The target is a DUF2564 family protein from Bacillaceae, and the sequence shown may be one domain of it. The family name marks it as a domain of unknown function.

Target sequence: MDKFSNEEVTTGYNDLKQVEVSIQSAQKMIGTATMSMSPQQLEEATNALNDAKAQLQSAKAHGTGVDEQFLQQCMQSIQTCEQQLTEAKR

The binder is a nanobody, a single antibody domain that usually reaches its target through three loops, CDR1, CDR2 and CDR3, held on a framework. Both chains are numbered sequentially as shown, not by an antibody scheme.

Starting nanobody: QVQLQESGGGLVQAGGSLRLSCVASGRPVSDLNNVWFRQAPGKERKFVAAILSQKIVHAESVKGRFTISRDNAKNTVHLQMNSLKPEDTAVYYCHSDTTNGEEEYWGKGTQVTVSS

Predicted complex (target, then binder):
Amino acid sequence: MDKFSNEEVTTGYNDLKQVEVSIQSAQKMIGTATMSMSPQQLEEATNALNDAKAQLQSAKAHGTGVDEQFLQQCMQSIQTCEQQLTEAKR
Amino acid sequence: QVQLQESGGGLVQAGGSLRLSCVASGRPVSDLNNVWFRQAPGKERKFVAAILSQKIVHAESVKGRFTISRDNAKNTVHLQMNSLKPEDTAVYYCHSDTTNGEEEYWGKGTQVTVSS
């Protein structure tokens, strides 16, 4: 079967994917910065975490039509990243 | 190359249950995001449920009634559908993709019809 052209009807799912991408990017950059203890990498990880927070807020504002459990899991992942980054900056 | 094949659709009375399966070949389902979409006649395709990078999400309209899961040993994704309503009538499509958007795969769909 040919794939339907579905860009309009999959927008909410794409928003969820973008949130997950941003969280995974922040997690990876925090891991790298923690290993190196580089001030530059800590700043880059902080920027990635802020981007993930912005993506989550955008998804919530768009009313993705998804249950709250996924959004809570994302919030918890971000909170964990915040704790790890704070510890690494000491 | 990934191929997806849905099964388990059919005719069921309102209040009933169905279990959809999507068998994948070519890659482990655990390496991909696993998604169900549905399309009612004359309507646009809509998101139903996903396993997105280990996180499970369901559309609000099916929360509490549908459950997505997967069986890695059989390389299969399932959608358990309970408390079915006539508005759940649609063709259900299995979808797999990578989060970076470089790969995506669609099944041919399986018809679910819920009569009152």

The site lies across two helices of the target and the loop leading into the second. One helix offers Tyr13, Leu16, Lys17, Glu20, Val21 and Gln24; the other offers Phe70, Gln73 and Cys74; the loop includes Gly65, Val66 and Asp67. It is a mixed surface, with greasy patches between charged and polar groups.

In the starting model, binder CDR2 covers much of this ground. Its Leu52 lies against target Leu16, Lys17, Glu20 and Phe70, its Val57 meets Leu16, Val66 and Phe70, and its Lys55 forms a salt bridge with Glu20. From CDR3, binder Asp97 reaches Tyr13 and Lys17. Binder His58 and Glu60 pair backbone to backbone with target Asp67 and Gly65.

All the structures here are computed, and so is every verdict on whether a mutation raises, lowers or preserves binding; nothing has been measured. In each round, a mutation is made on the running best, and it is carried forward only if it ranks better.

## Round 1: Asp97Lys

Binder Asp97 sits in CDR3 and carries a negative charge. What happens when lysine, longer and positive, takes its place?

Result: Asp97Lys is expected to be a much weaker binder, so the starting design remains the running best. Asp97 hydrogen-bonds to target Tyr13, rests against it, and forms a salt bridge with target Lys17. With lysine, the model finds no dependable way to dock the nanobody. A likely reason is charge: two lysines repel where an acid and a lysine attract.

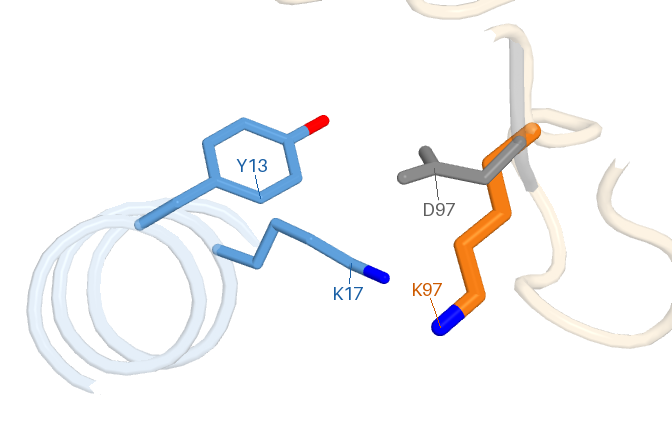
Asp97Lys near target Tyr13 and Lys17, with the variant laid onto the earlier design's pose; the old side chain is gray, the new one orange and the target's residues blue. Each close-up shows one of several predicted models, with close polar atoms joined by dashes; some don't hold up in repeat predictions, and the text doesn't count them.

## Round 2: Asp97Val

What if the same CDR3 position carries valine, which is uncharged and greasy?

Result: The variant ranks far worse, and the running best is unchanged. Asp97 again gives up its hydrogen bond to target Tyr13 and its salt bridge with target Lys17, and the predicted docking becomes unreliable. Valine can form neither interaction through its side chain, which probably accounts for much of the loss.

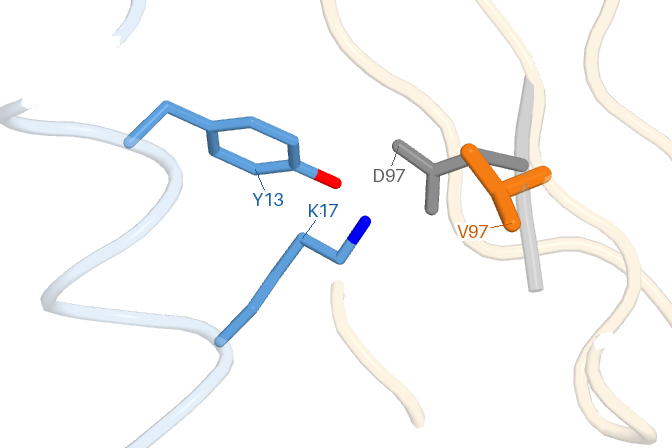
Asp97Val beside target Tyr13 and Lys17, with the variant laid onto the earlier design's pose.

## Round 3: Thr99Asn

Two positions along CDR3, binder Thr99 is small and polar. Does asparagine, with its amide group, do more or less there?

Result: Thr99Asn is predicted to bind more tightly, and it becomes the running best. Thr99 only grazes target Lys17 and Val21, whereas Asn99 settles against Val21 and hydrogen-bonds to target Gln24. Nearby, the backbone of binder Thr98 gains a hydrogen bond to Lys17, Phe47 reaches Leu16, and Leu52 reaches Tyr13. The amide's ability to pair with another amide plausibly contributes.

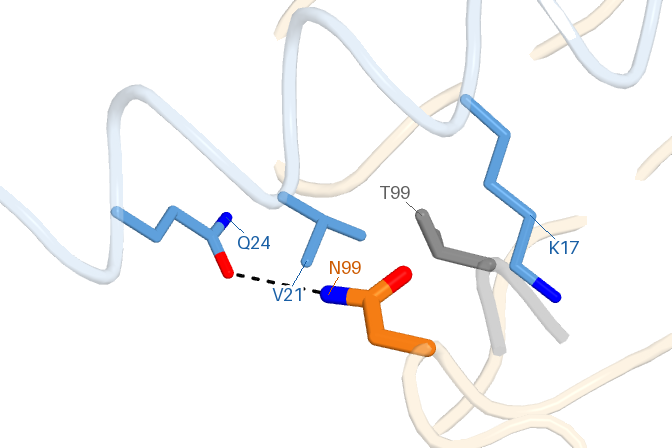
Thr99Asn with target Lys17, Val21 and Gln24.

## Round 4: Asn33Ile

Binder Asn33 belongs to CDR1. Would isoleucine, branched and greasy, serve better than this polar residue?

Result: The mutation is expected to hurt badly, so the design carrying Asn99 stays in front. Asn33 has only slight contact with target Tyr13 and Lys17, yet replacing it leaves the model without a trustworthy interface. The contacts alone don't explain so large a drop; the loss of a polar side chain may matter.

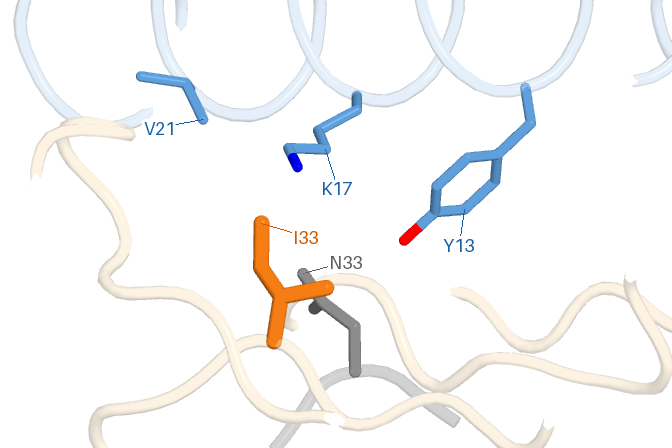
Asn33Ile near target Tyr13, Lys17 and Val21.

## Round 5: Asn33Lys

If position 33 stays polar but becomes long and positively charged, how does the design fare?

Result: Predicted affinity decreases sharply, and the running best holds. The light touch of Asn33 on target Tyr13 and Lys17 is replaced by a docking too uncertain to interpret. Placing a positive charge near target Lys17 is a plausible source of trouble.

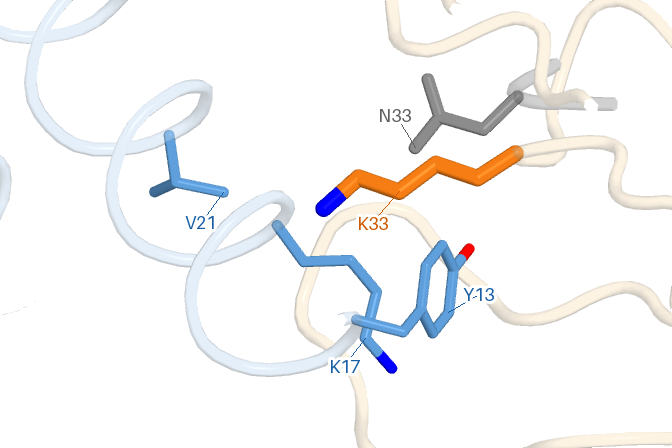
Asn33Lys near target Tyr13, Lys17 and Val21.

## Round 6: Val35Trp

Binder Val35, also in CDR1, is compact and greasy. Can tryptophan, greasy too but far larger, stand in for it?

Result: Val35Trp ranks far worse and is not kept. Val35 nestles against target Tyr13; with tryptophan, no reliable interface is predicted. Since both residues are greasy, size is the more likely problem.

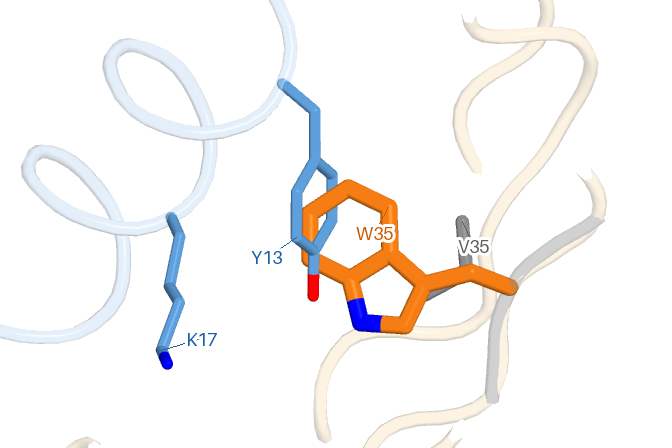
Val35Trp near target Tyr13 and Lys17, with the variant laid onto the earlier design's pose.

## Round 7: Asp97Gly

Back at position 97, glycine has no side chain beyond a hydrogen. What does the design do without one here?

Result: The variant is expected to be a weaker binder, though the drop is not among the largest, and the running best stays. Asp97's hydrogen bond to target Tyr13 and salt bridge with target Lys17 disappear, and Gly97 makes no lasting contact of its own. The neighboring Thr98 backbone also loses its hydrogen bond to Lys17. Losing the acid's charge and polarity fits the result.

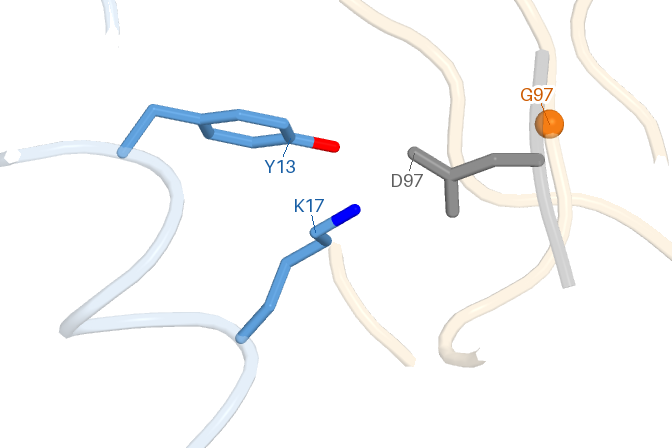
Asp97Gly with target Tyr13 and Lys17.

## Round 8: Asn33Leu

Leucine is greasy like isoleucine but branches farther from the backbone. Does that shape suit CDR1 position 33?

Result: No gain here: Asn33Leu ranks far worse, leaving the running best in place. Asn33's faint contacts with target Tyr13 and Lys17 give way to an unsettled prediction. As with isoleucine, swapping a polar residue for a greasy one may be the cause, but the original contacts are too slight to prove it.

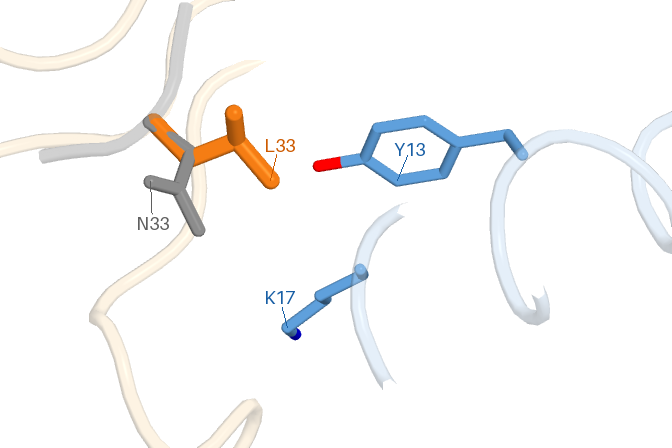
Asn33Leu near target Tyr13 and Lys17, with the variant laid onto the earlier design's pose.

## Round 9: Gly101Pro

Binder Gly101 gives CDR3 a flexible point. What does rigid proline do to it?

Result: Predicted affinity is about the same, so the mutation is not carried forward. Gly101 skims target Lys17, and Pro101 has no stable contact with the target. So little is lost at the interface that a nearly level outcome makes sense.

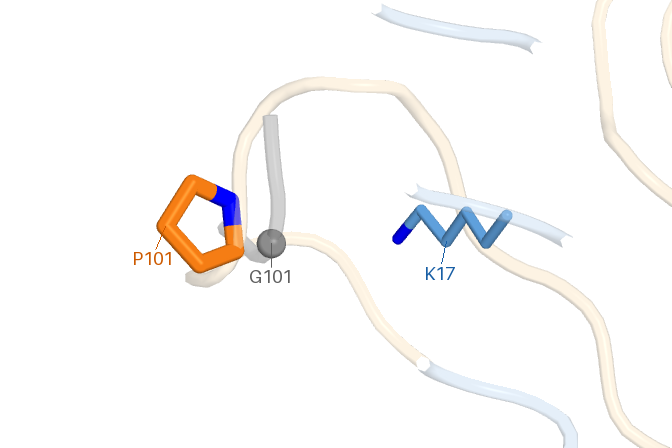
Gly101Pro with target Lys17.

## Round 10: Asn33Val/Val35Thr/Val57Thr

Three mutations arrive together. Asn33Val makes one CDR1 position greasy, while Val35Thr and Val57Thr make a CDR1 and a CDR2 position more polar. How does the trade balance?

Result: The triple variant is predicted to bind much more weakly, and the running best stands. Val35 rests on target Tyr13 and Val57 on target Phe70, while Asn33 makes only light contact. None of these can be followed into the new model, whose docking is unreliable. Threonine's added polarity may suit the greasy contacts poorly, but the round cannot divide the blame among the three.

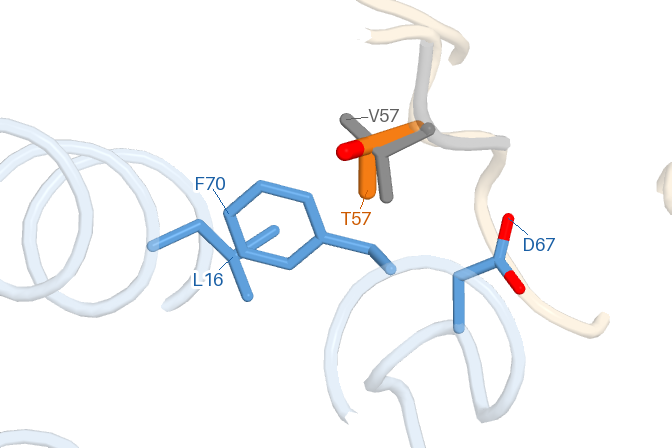
Val57Thr from the triple variant, near target Leu16, Asp67 and Phe70 and laid onto the earlier design's pose.

## Round 11: Ile56Leu/Gly101Asp/Glu102Leu

Another trio: Ile56Leu is a mild greasy swap in CDR2, Gly101Asp adds a negative charge to CDR3, and Glu102Leu removes one next door. What is the net effect?

Result: Together they rank better, and all three join the running best. The clearest new contact is a salt bridge from binder Asp101 to target Lys17, where Gly101 had only brushed past. Leu56 touches Phe70 and Gln73 as lightly as Ile56 did, and position 102 has no steady contact before or after. Binder Ala50 also gains contact with Tyr13. Opposite charges make Asp101 a plausible contributor, but no variant isolates it.

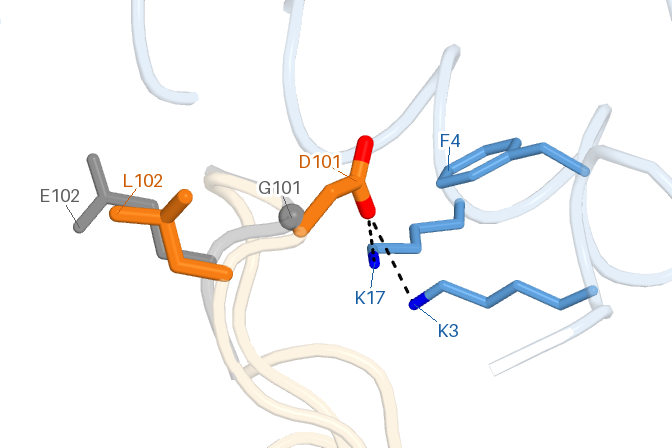
Gly101Asp and Glu102Leu with target Lys3, Phe4 and Lys17.

## Round 12: Asp97Glu

Glutamate keeps the negative charge of Asp97 on a slightly longer side chain. Is charge alone enough?

Result: Asp97Glu ranks worse, and the running best keeps its aspartate. Glu97 retains the hydrogen bond to target Tyr13 and the salt bridge with target Lys17, but it now lies against Lys17 instead of Tyr13. The extra length probably fits less well, although the surviving contacts leave much of the drop unexplained.

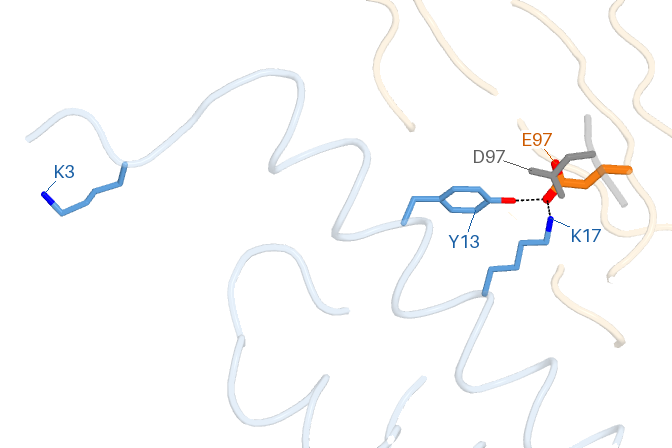
Asp97Glu with target Lys3, Tyr13 and Lys17.

## Round 13: Glu104Gln

Farther along CDR3, binder Glu104 can lose its charge and keep nearly the same size as glutamine. Does the design notice?

Result: Hardly: the two rank about level, and the mutation is not adopted. Glu104 lies against target Lys3, while Gln104 holds no steady contact. That contact seems to contribute little to the predicted binding.

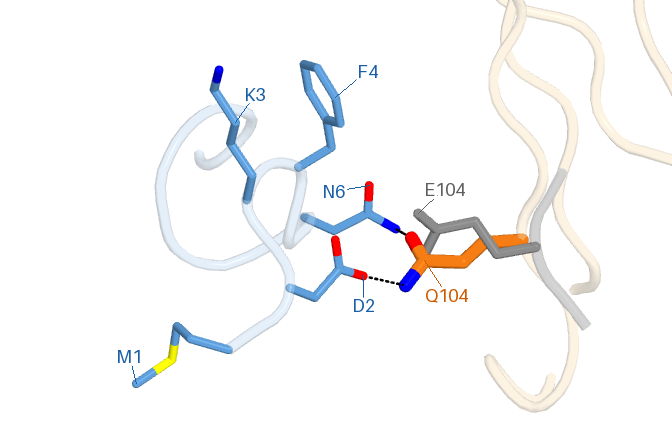
Glu104Gln with target Met1, Asp2, Lys3, Phe4 and Asn6.

## Round 14: Asn33Val/Leu52Met/Asp97Asn

Now CDR1 gains a valine, CDR2 exchanges leucine for the more flexible methionine, and CDR3 trades an acid for its neutral amide. Can the interface absorb all three?

Result: This combination is expected to be a far weaker binder, and the running best is retained. Leu52 spans target Tyr13, Leu16, Lys17, Glu20 and Phe70, and Asp97 binds Tyr13 and Lys17; the variant's docking is too uncertain to show what replaces them. Losing the charge at 97 may contribute, but the three effects cannot be separated.

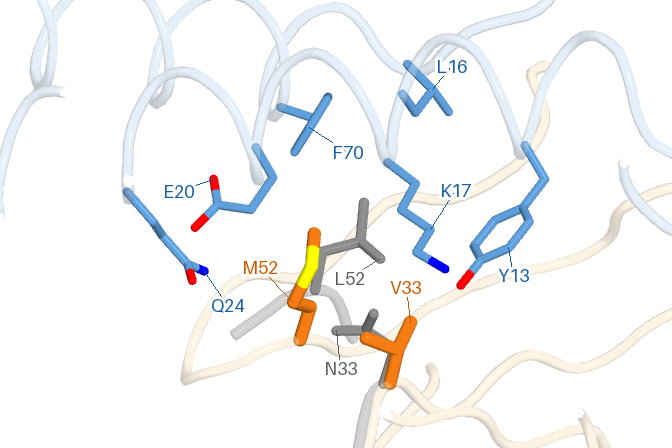
Leu52Met and Asn33Val near target Tyr13, Leu16, Lys17, Glu20, Gln24 and Phe70, with the variant laid onto the earlier design's pose.

## Round 15: Asp97Phe

Target Tyr13 is aromatic. Would an aromatic phenylalanine at binder position 97 be a good partner for this site?

Result: Asp97Phe ranks far worse, so aspartate stays in the running best. Phe97 lies against target Lys17 but lacks the acid's salt bridge and its hydrogen bond to Tyr13. The whole nanobody shifts, and Ala50 and Leu52 lose contact with Tyr13, as does Glu60 with Gly65. A bulky, uncharged ring appears to be a poor substitute for a small acid.

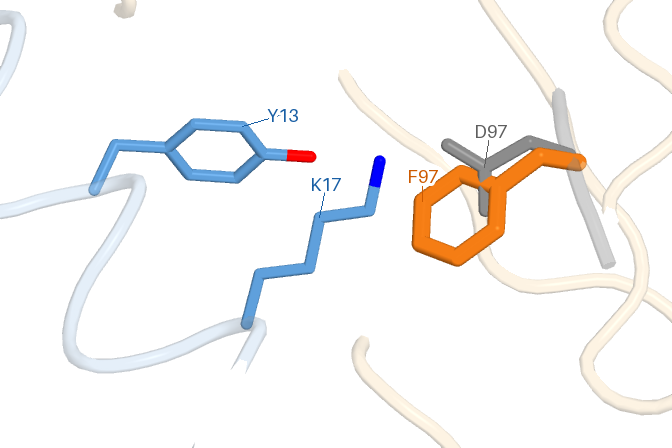
Asp97Phe with target Tyr13 and Lys17, with the old binder laid onto the new pose.

## Round 16: Leu52Lys

Binder Leu52 is a greasy residue in CDR2. What if it becomes lysine, long enough to reach but charged at its tip?

Result: The mutation is expected to hurt severely, and it is dropped. Leu52 touches target Tyr13, Leu16, Lys17, Glu20 and Phe70, and with lysine no dependable interface remains. Burying a charge among greasy neighbors, with target Lys17 close by, is a likely cost.

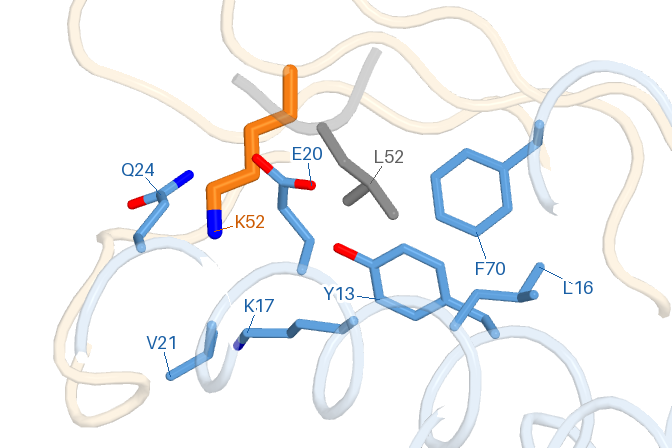
Leu52Lys near target Tyr13, Leu16, Lys17, Glu20, Val21, Gln24 and Phe70, with the variant laid onto the earlier design's pose.

## Round 17: Ser53Gly

Next to it, binder Ser53 has a small polar side chain. What follows if glycine removes it?

Result: Ser53Gly is predicted to bind more tightly and becomes the running best. This is surprising on contacts alone: Ser53 lies against target Glu20 and hydrogen-bonds to target Gln24, while Gly53 only grazes both, and Ala50 loses its contact with Tyr13. The listed contacts do not explain the gain.

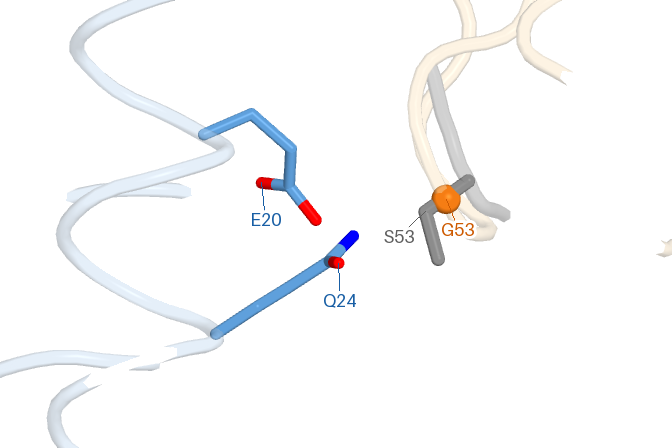
Ser53Gly with target Glu20 and Gln24.

## Round 18: Val57Tyr

Binder Val57, at the far end of CDR2, is small and greasy. Does tyrosine, with a large ring and a hydroxyl group, improve on it?

Result: Val57Tyr ranks far worse, and the running best is unchanged. Tyr57 does gain a hydrogen bond to target Glu20 and contact with Leu16, and it keeps Phe70, but it loses Val66. The pose shifts, pulling Leu52 away from Phe70 and Lys55 away from Phe70 and Gln73. Tyrosine's bulk probably forces this rearrangement.

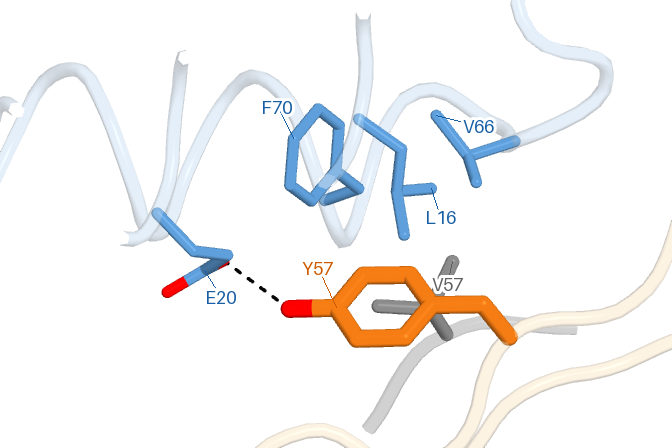
Val57Tyr with target Leu16, Glu20, Val66 and Phe70.

## The overall best

The overall best is the design reached with Ser53Gly, which also carries Thr99Asn and Ile56Leu/Gly101Asp/Glu102Leu. It ranks far better than the starting nanobody, and its predicted interface is confident.

Best design: QVQLQESGGGLVQAGGSLRLSCVASGRPVSDLNNVWFRQAPGKERKFVAAILGQKLVHAESVKGRFTISRDNAKNTVHLQMNSLKPEDTAVYYCHSDTNNDLEEYWGKGTQVTVSS

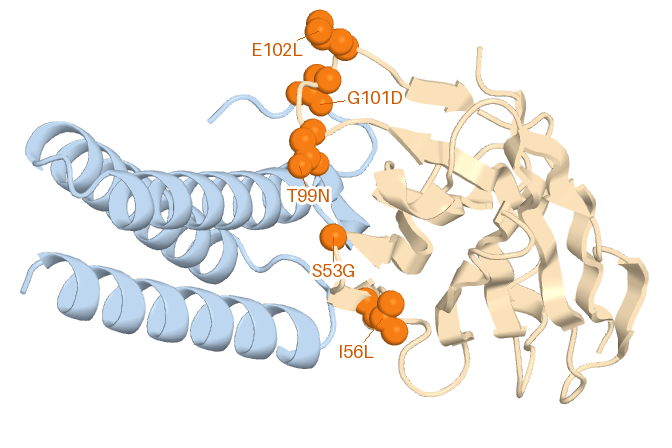
The whole final complex, with the target pale blue, the binder pale orange, and the side chains that differ from the start shown as orange spheres.

## What this target wants from a binder

The predictions favor a short acid in CDR3 facing target Tyr13 and Lys17. At binder position 97, lysine, valine, glycine, glutamate and phenylalanine all rank below aspartate, so both its charge and its length seem to matter. Asparagine at 99 is favored for reaching target Val21 and Gln24. An acid at 101 may add a second salt bridge to Lys17, though it was tested only alongside other mutations.

In CDR2, the predictions favor greasy side chains of modest size over target Leu16, Val66 and Phe70. Leucine at 52 outranks lysine, and valine at 57 outranks tyrosine; methionine at 52 and threonine at 57 appear only in losing combinations, so their own effects are open. Lys55, never mutated, pairs with target Glu20 and is a sensible residue to keep. Glycine at 53 is favored over serine, for reasons the contacts do not reveal.

In CDR1, keep Asn33: isoleucine, leucine and lysine each rank far worse, despite its slight contact. Keep Val35 compact, since tryptophan fares badly against Tyr13. Above all, avoid placing positive charge near Lys17 or bulk where small side chains fit. Positions with little at stake, such as 104, appear more forgiving.